Interviewer: How does a nanobody grip a mostly helical surface where oily side chains, which favor burial, lie among acids and amides, which need polar partners? That is the problem posed by this putative Fis-like DNA-binding protein from bacteria.

The target is: MTIFDTNNHSSNMNTHSSDNLQADSASFSSNPTLREHVAISMQHYLKQMHGQPLNEVYDLVLSQVEEPLLRAIMEHTRNNQTKAAQVLGLNRGTLRKKLKRYDLL

The starting nanobody is: EVQLVESGGGLVQPGGSLRLSCAASGFTFRTYFMSWVRQAPGKGLEWIGVIFFKGITYYNPSLKSLVTISRDNSKNTLYLQMNSLRAEDTATYYCARNHPFYPFSSLGGLDIWGQGTTVTVSS

Predicted complex (target, then binder):
């Protein structure tokens, strides 16, 4: 059985040979945007689910984006909720509710 | 560090019931689907079922009448209730975390596993 998120095989041999200007270009062109990553992941997920029931998909997707966003901004603001709310464009009450959902309070 | 720790295994008589627990730490438990898997001595892994964020469950059809999975997100704990146990249910039982966007009944979609707890059904 293969562990999905591992792989040690992310072909680490490839990384150290890419130190020239062309590597920068290739990195740029091979670096999909956030919306592209979500779309690709969802296409693969729906295709693999073939006949299995789908449920709670909104929260599945939202949590994969929202939690790392909140972690990054809380770290950036050194856990200052007022500054984090300002950076995120959220009111403080909304931010606190989301932080509680991800055990970040 | 991410950990899953099962408990509650032991010896039980045929026809008996047992409730296993799995304590999760090091990750946001409430935002992951969670599964139970078992392995009888000398046999392969057998997926038992999965529970979604809010408690919806899906089970291996061959085990559906024997098991109930539940979770308590406030305690970061996953549970497996087993009833009407038989000698063939003797196994090591593992809790496991489902990787997002992988089929929930695929063993390959389980990215973090506990050490397991052993259940022996014997008269």
């Amino acid at each position: 059985m293969t562990i999905f998120d591992t792989n040690n095989h992310s072909s680490n041999m490839n990384t150290h040979s890419s130190d020239n200007l062309q590597a920068d270009s290739a990195s740029f062109s091979s670096n999909p945007t956030l919306r592209e990553h979500v779309a690709i992941s969802m296409q693969h997920y729906l295709k693999q689910m073939h006949g299995q029931p789908l449920n709670e998909v909104y929260d599945l997707v939202l949590s994969q984006v929202e939690e790392p966003l909140l972690r990054a901004i809380m770290e950036h603001t050194r856990n200052n909720q007022t500054k984090a709310a300002q950076v995120l464009g959220l009111n403080r009450g909304t931010l606190r509710k989301k932080l509680k959902r991800y055990d970040l309070l | 560090e991410v950990q899953l720790v099962e408990s509650g295994g032991g010896l039980v008589q045929p026809g008996g019931s047992l409730r296993l627990s799995c304590a999760a730490s090091g990750f946001t438990f409430r935002t992951y689907f969670m599964s139970w898997v078992r392995q009888a001595p000398g046999k392969g892994l057998e997926w038992i079922g999965v529970i979604f964020f809010k408690g919806i469950t899906y089970y291996n059809p061959s085990l559906k009448s024997l098991v109930t999975i539940s979770r308590d997100n406030s305690k970061n704990t996953l549970y497996l209730q087993m009833n009407s146990l038989r000698a063939e249910d003797t196994a090591t039982y593992y809790c496991a975390r489902n990787h997002p966007f992988y089929p929930f009944s695929s063993l390959g979609g389980l990215d973090i596993w506990g050490q397991g707890t052993t259940v022996t059904v014997s008269s």

Designer: In the starting model, CDR1 lies near target E67 and Y102, CDR2 follows target P53 to L60, and CDR3 covers target Y45, M49 and Q64. All structures and outcomes here come from computed predictions of the interface, not from measurements. Numbering runs sequentially along each chain, without an antibody scheme.

Interviewer: With that as the reference, what does S106M in CDR3 do?

Designer: Computed binding stays about level. Neither serine nor methionine keeps a consistent hold on the target, and the reference stands.

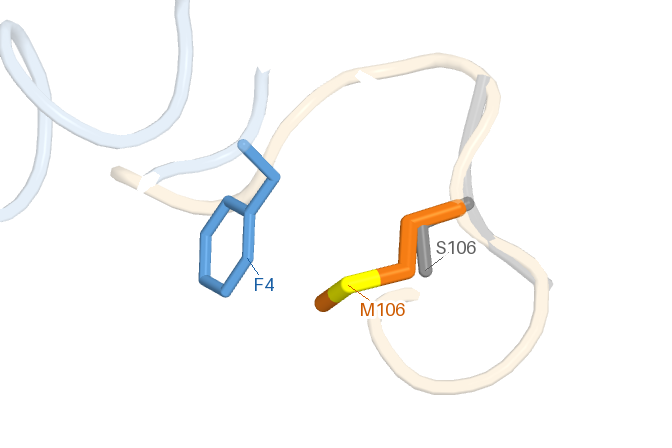
S106M is shown with target F4, with the old side chain gray, the new one orange and the target blue. Each close-up shows one of several predicted models, with close polar atoms joined by dashes; the text counts only contacts that most of the models share.

Interviewer: And next door, S105T?

Designer: It is computed to be neutral. Threonine turns a glancing contact with target Q52 into a hydrogen bond, which may only repay the cost of displacing water. Serine stays.

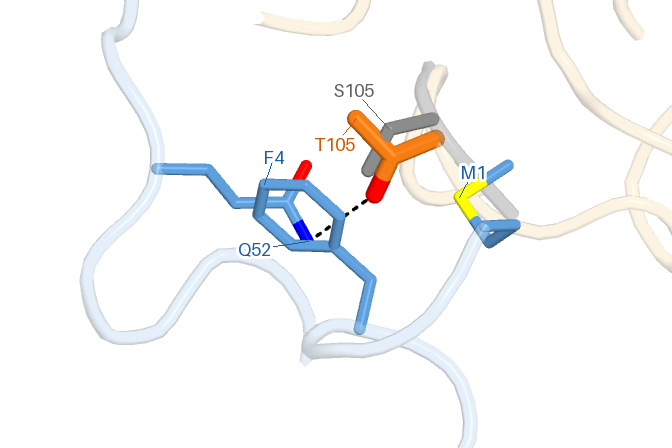
S105T is shown with target M1, F4 and Q52, the old binder laid onto the new pose.

Interviewer: What about Y58F in CDR2?

Designer: Computed binding goes down sharply. Tyrosine rests against target P53, whereas the phenylalanine design cannot be placed reliably. Only the hydroxyl is removed, suggesting a polar role that the starting contacts don't reveal.

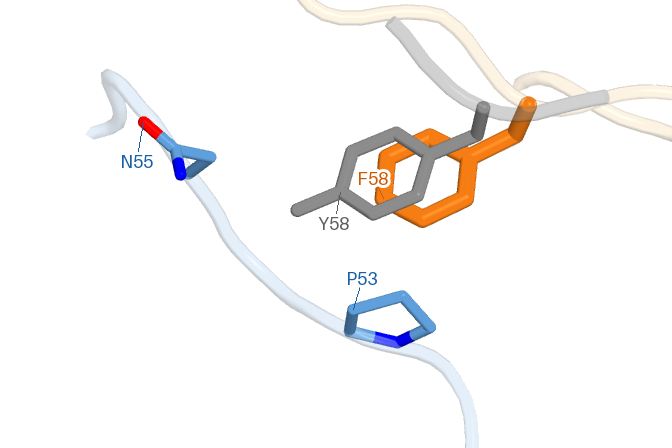
Y58F is shown with target P53 and N55.

Interviewer: How does F52S fare in the same loop?

Designer: It is expected to hurt. The ring lies against target N55 and E56, and with serine no dependable binding mode emerges. Serine is probably too small to cover that surface.

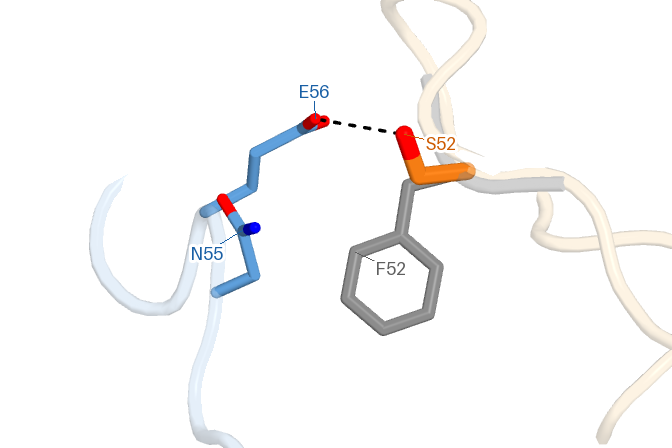
F52S is shown with target N55 and E56.

Interviewer: And F52L+F53L+S105F?

Designer: Computed binding goes up, making this the reference. L52 still covers target N55 and E56. L53 keeps the backbone hydrogen bond to target E56 and contact with D59, but leaves L60. In CDR3, F105 settles against target M49 and Q52, while binder F104 loses target P53. An aromatic ring beside methionine is a plausible gain, though the mutations share the credit.

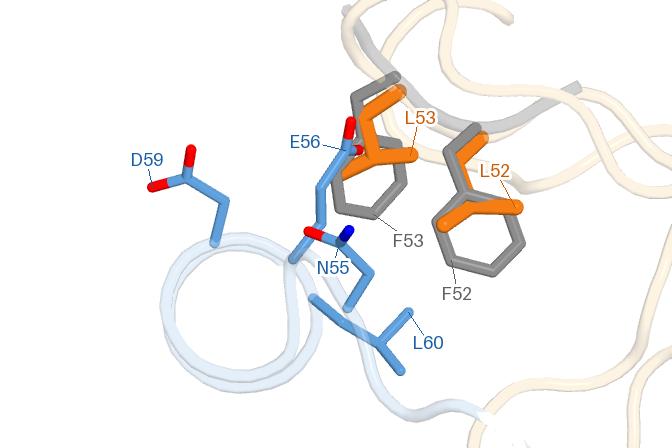
F52L and F53L are shown with target N55, E56, D59 and L60.

Interviewer: What comes of R30S+I56S?

Designer: The pair is expected to help, and is carried forward. In CDR1, arginine leaning on target R101 gives way to serine bonding to that residue's backbone, perhaps easing repulsion between positive charges. In CDR2, isoleucine merely touches target N55 and E56, whereas serine hydrogen-bonds to both. Binder Y58 also gains a hydrogen bond to target N55.

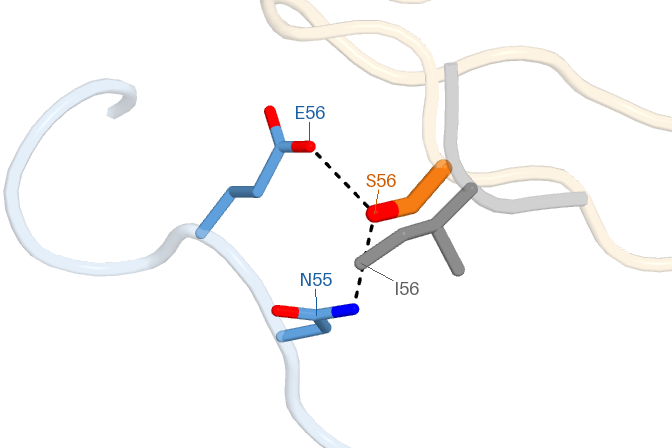
I56S is shown with target N55 and E56.

Interviewer: How about S30R+P100V+Y102F?

Designer: That is expected to be a much weaker binder. It replaces the serine bonded to target R101, the proline against target Q64 and a tyrosine grazing target Y45. The resulting placement is too uncertain to single out a cause.

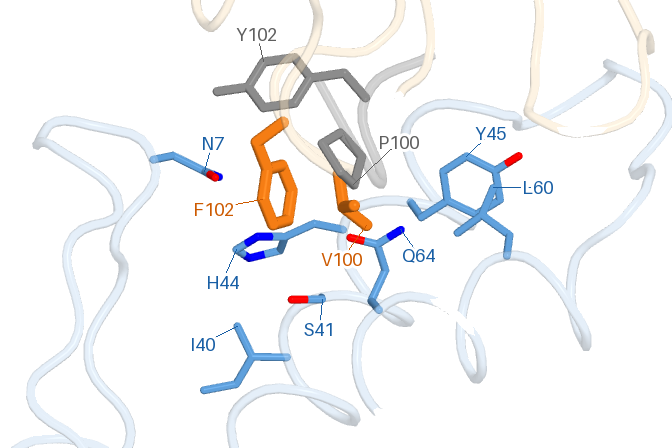
P100V and Y102F are shown with target residues including H44, Y45 and Q64.

Interviewer: And T28N+H99W+P103V?

Designer: It is computed to be strongly unfavorable. T28 hydrogen-bonds to target E67 and R71; asparagine keeps E67 but trades R71 for the backbone of target Y102. V103 stays against target M49 and makes a backbone bond to Q48, while W99 finds no lasting partner. Despite some new contacts elsewhere, binder S30, T31 and L52 each lose one, hinting at a shift across the interface.

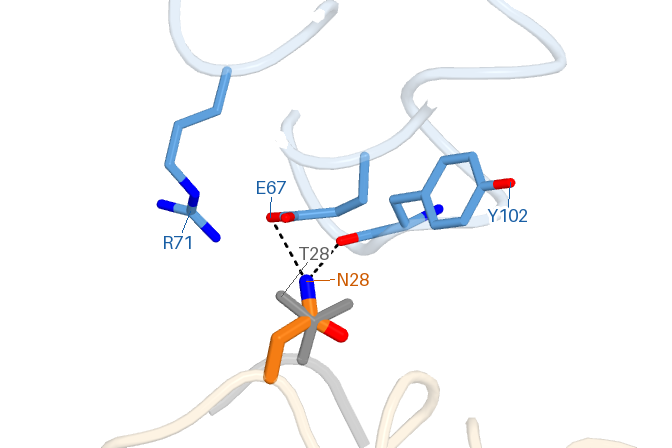
T28N is shown with target E67, R71 and Y102.

Interviewer: What does P100Y do alone?

Designer: Computed binding goes down. Tyrosine touches target Q64 as proline does, but neighboring binder F101 loses its contact with Q64. Proline's constrained backbone may help position that ring.

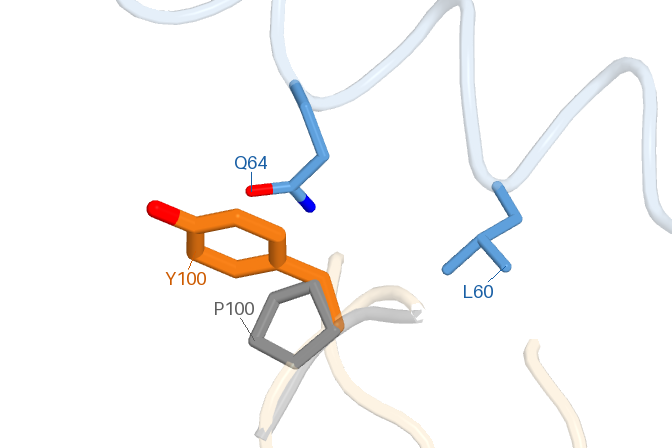
P100Y is shown with target L60 and Q64.

Interviewer: What about S30Y+K54R?

Designer: No real change is predicted, so the reference holds. Y30 exchanges the hydrogen bond to target R101's backbone for surface contact with target R101 and Y102. R54 reproduces lysine's interactions, including the salt bridge to target D59, so either positive side chain seems acceptable.

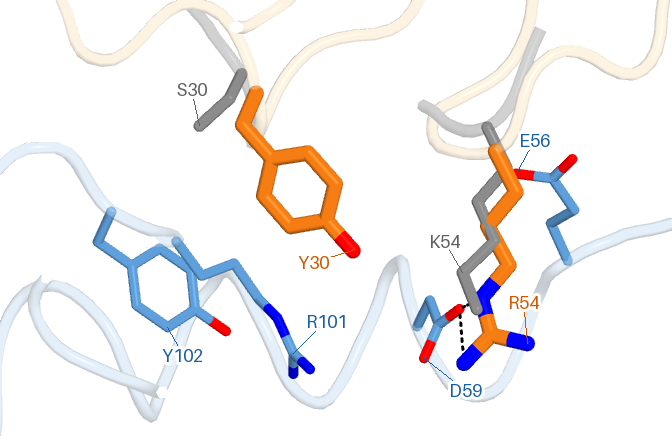
S30Y and K54R are shown with target E56, D59, R101 and Y102.

Interviewer: And T28Q+T31A+P103E?

Designer: This is expected to hurt badly, and the complex has no trustworthy arrangement. In the reference, T28 bonds to target E67 and R71, T31 nestles among target S63, E67 and Y102, and P103 meets target Q48 and M49. Resizing the threonines or putting a charge beside methionine could each be responsible.

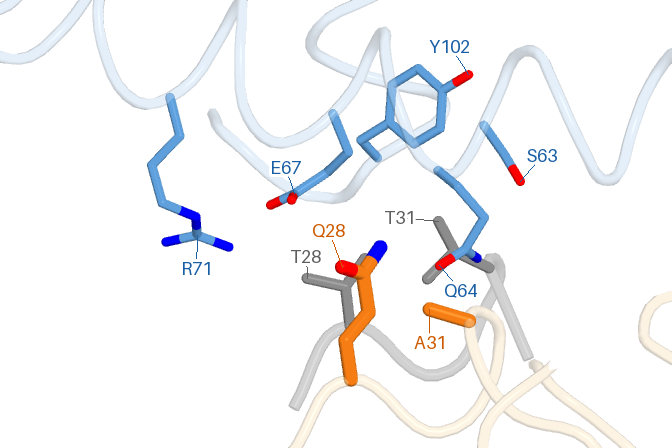
T28Q and T31A are shown with target S63, Q64, E67, R71 and Y102.

Interviewer: What happens with S56I+F105S, which restores two starting residues?

Designer: Computed binding drops. I56 touches target E56 without serine's hydrogen bonds. S105 bonds to target Q52 but leaves M49, and binder F101 loses target Q64. This supports keeping S56 and F105 without separating their contributions.

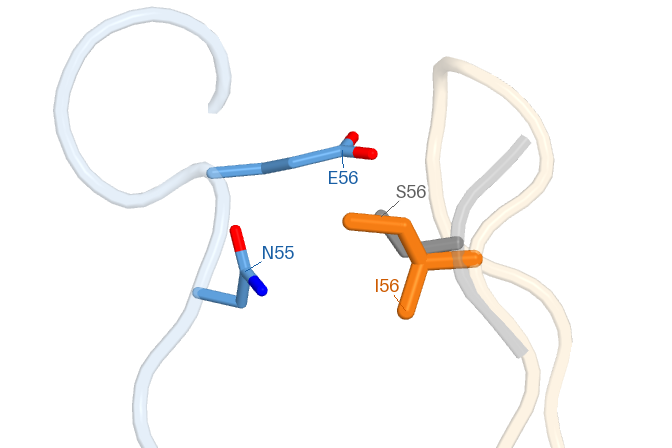
S56I is shown with target N55 and E56.

Interviewer: And S56D+F105I at the same positions?

Designer: The design is expected to be a weaker binder. Aspartate keeps a hydrogen bond to target N55 but brings negative charge close to target E56, and binder K54 loses its salt bridge. I105 meets target P53 instead of M49 and Q52. Repulsion is a likely contributor, though it isn't isolated.

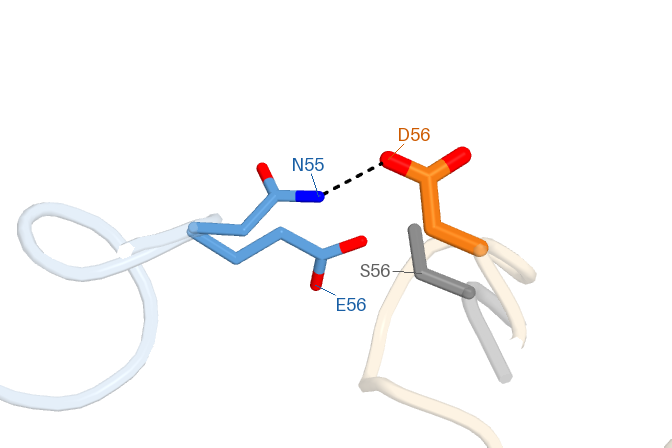
S56D is shown with target N55 and E56.

Interviewer: How does Y102E+S106D in CDR3 fare?

Designer: It is computed to be favorable and becomes the reference. Tyrosine only skims target Y45, glutamate only skims H44, Y45 and Q48, and binder position 106 has no stable partner either way. These contacts don't explain the gain.

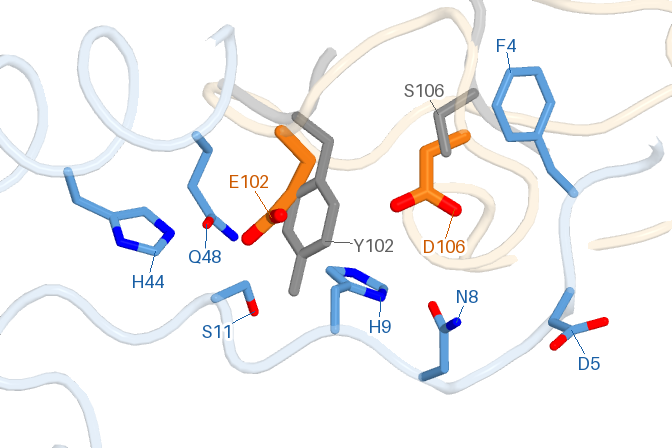
Y102E and S106D are shown with target residues including F4, H9, H44 and Q48.

Interviewer: What about S30V+G55K+P100L?

Designer: Computed binding goes down steeply. Valine touches target Y102 but lacks the hydroxyl to bond with target R101's backbone. K55, like glycine, just brushes target E56, and L100 still meets target Q64. Replacing glycine and proline may also disturb the loops' preferred shapes.

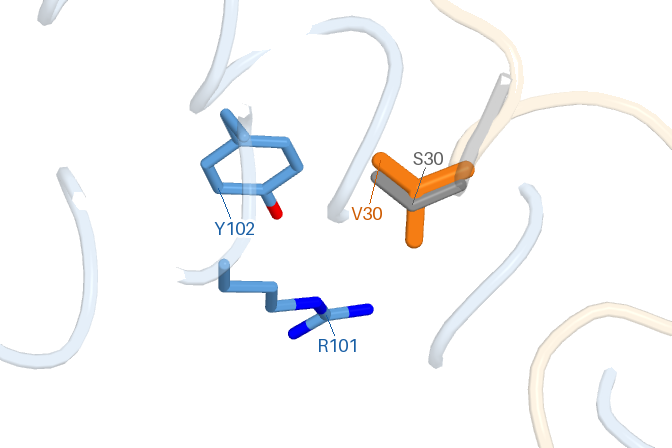
S30V is shown with target R101 and Y102.

Interviewer: And H99I in CDR3?

Designer: That is expected to be a stronger binder, and it takes over as the reference. Neither residue contacts the target consistently, but binder E102 now hydrogen-bonds to target H44. The effect looks indirect, perhaps through the way isoleucine supports the loop.

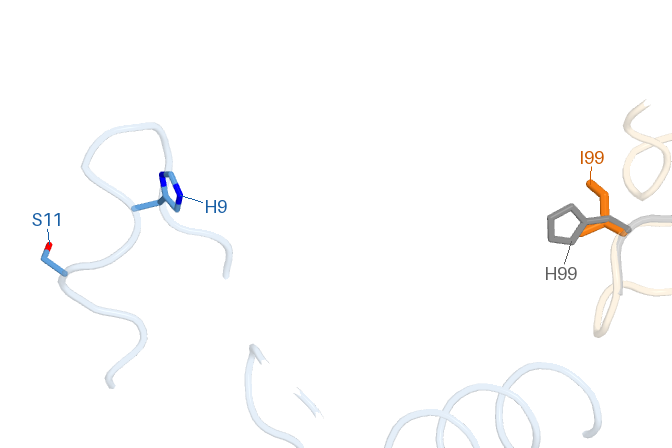
H99I is shown with target H9 and S11.

Interviewer: What does L52P+L53K do?

Designer: It is computed to be highly unfavorable, with no reliable docking. The leucines cover target N55, E56 and D59, and L53's backbone bonds to E56. Lysine might seem suited to those acids, but proline could distort the backbone, and their effects can't be separated.

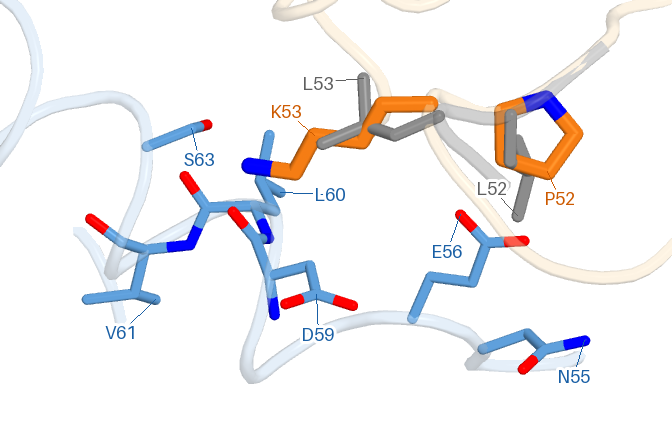
L52P and L53K are shown with target residues including N55, E56 and D59, the variant laid onto the earlier pose.

Interviewer: How about P100N+E102N?

Designer: Computed binding falls a long way. The proline against target Q64 and the glutamate bonded to target H44 are both replaced, and the new contacts are too uncertain to read. A looser loop and a lost charge are both possible causes.

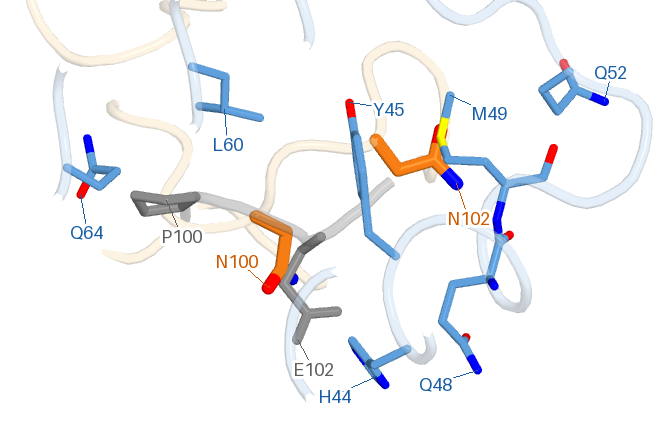
P100N and E102N are shown with target residues including H44 and Q64, the variant laid onto the earlier pose.

Interviewer: And S56L+Y58N+P103Y?

Designer: The combination is expected to hurt greatly. Y103 keeps target Q48 and M49 and adds a hydrogen bond to Q52. However, L56 touches target N55 without serine's hydrogen bonds, N58 loses target P53 and N55, and binder K54's salt bridge disappears. The CDR2 losses probably outweigh anything gained in CDR3.

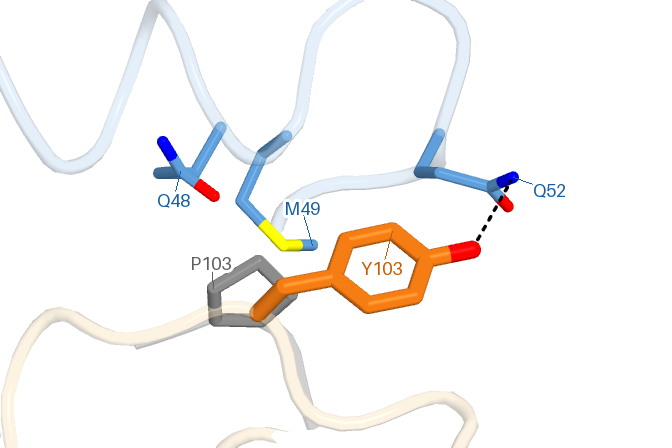
P103Y is shown with target Q48, M49 and Q52.

Interviewer: Which design comes out best overall?

Designer: The one carrying R30S+F52L+F53L+I56S+H99I+Y102E+S105F+S106D. Its interface is confidently modelled, and its computed binding is far above that of the start.

Its sequence is: EVQLVESGGGLVQPGGSLRLSCAASGFTFSTYFMSWVRQAPGKGLEWIGVILLKGSTYYNPSLKSLVTISRDNSKNTLYLQMNSLRAEDTATYYCARNIPFEPFFDLGGLDIWGQGTTVTVSS

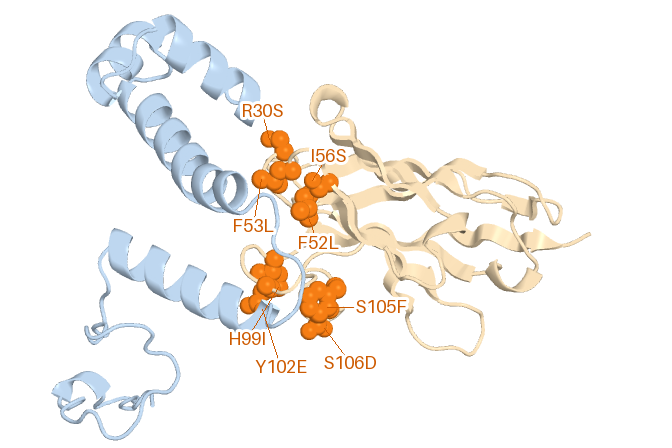
The final complex is shown with the target pale blue, the binder pale orange and side chains that differ from the start as orange spheres.

Interviewer: So what does this target want from a binder?

Designer: The predictions favor a hydrogen-bonding CDR2 facing target N55, E56 and D59. That means a small neutral hydroxyl at binder position 56, tyrosine at 58 and a positive side chain at 54, supported by leucine-sized nonpolar residues at 52 and 53.

In CDR3 they favor nonpolar cover, with F101 among target M42, Y45, L60 and V61, and P103, F104 and F105 around target M49. Binder P100 and I99 may shape this loop, while E102 reaches target H44. In CDR1, threonines at 28 and 31 meet target E67 and Y102, and S30 bonds to the backbone of target R101, though tyrosine appears tolerated there.

The predictions argue most directly against removing binder Y58's hydroxyl, shrinking position 52 to serine or replacing P100 with tyrosine, and every other design lacking that proline also loses computed binding. An acid or an oily side chain at binder position 56 looks worth avoiding too, although that evidence comes only from combined mutations.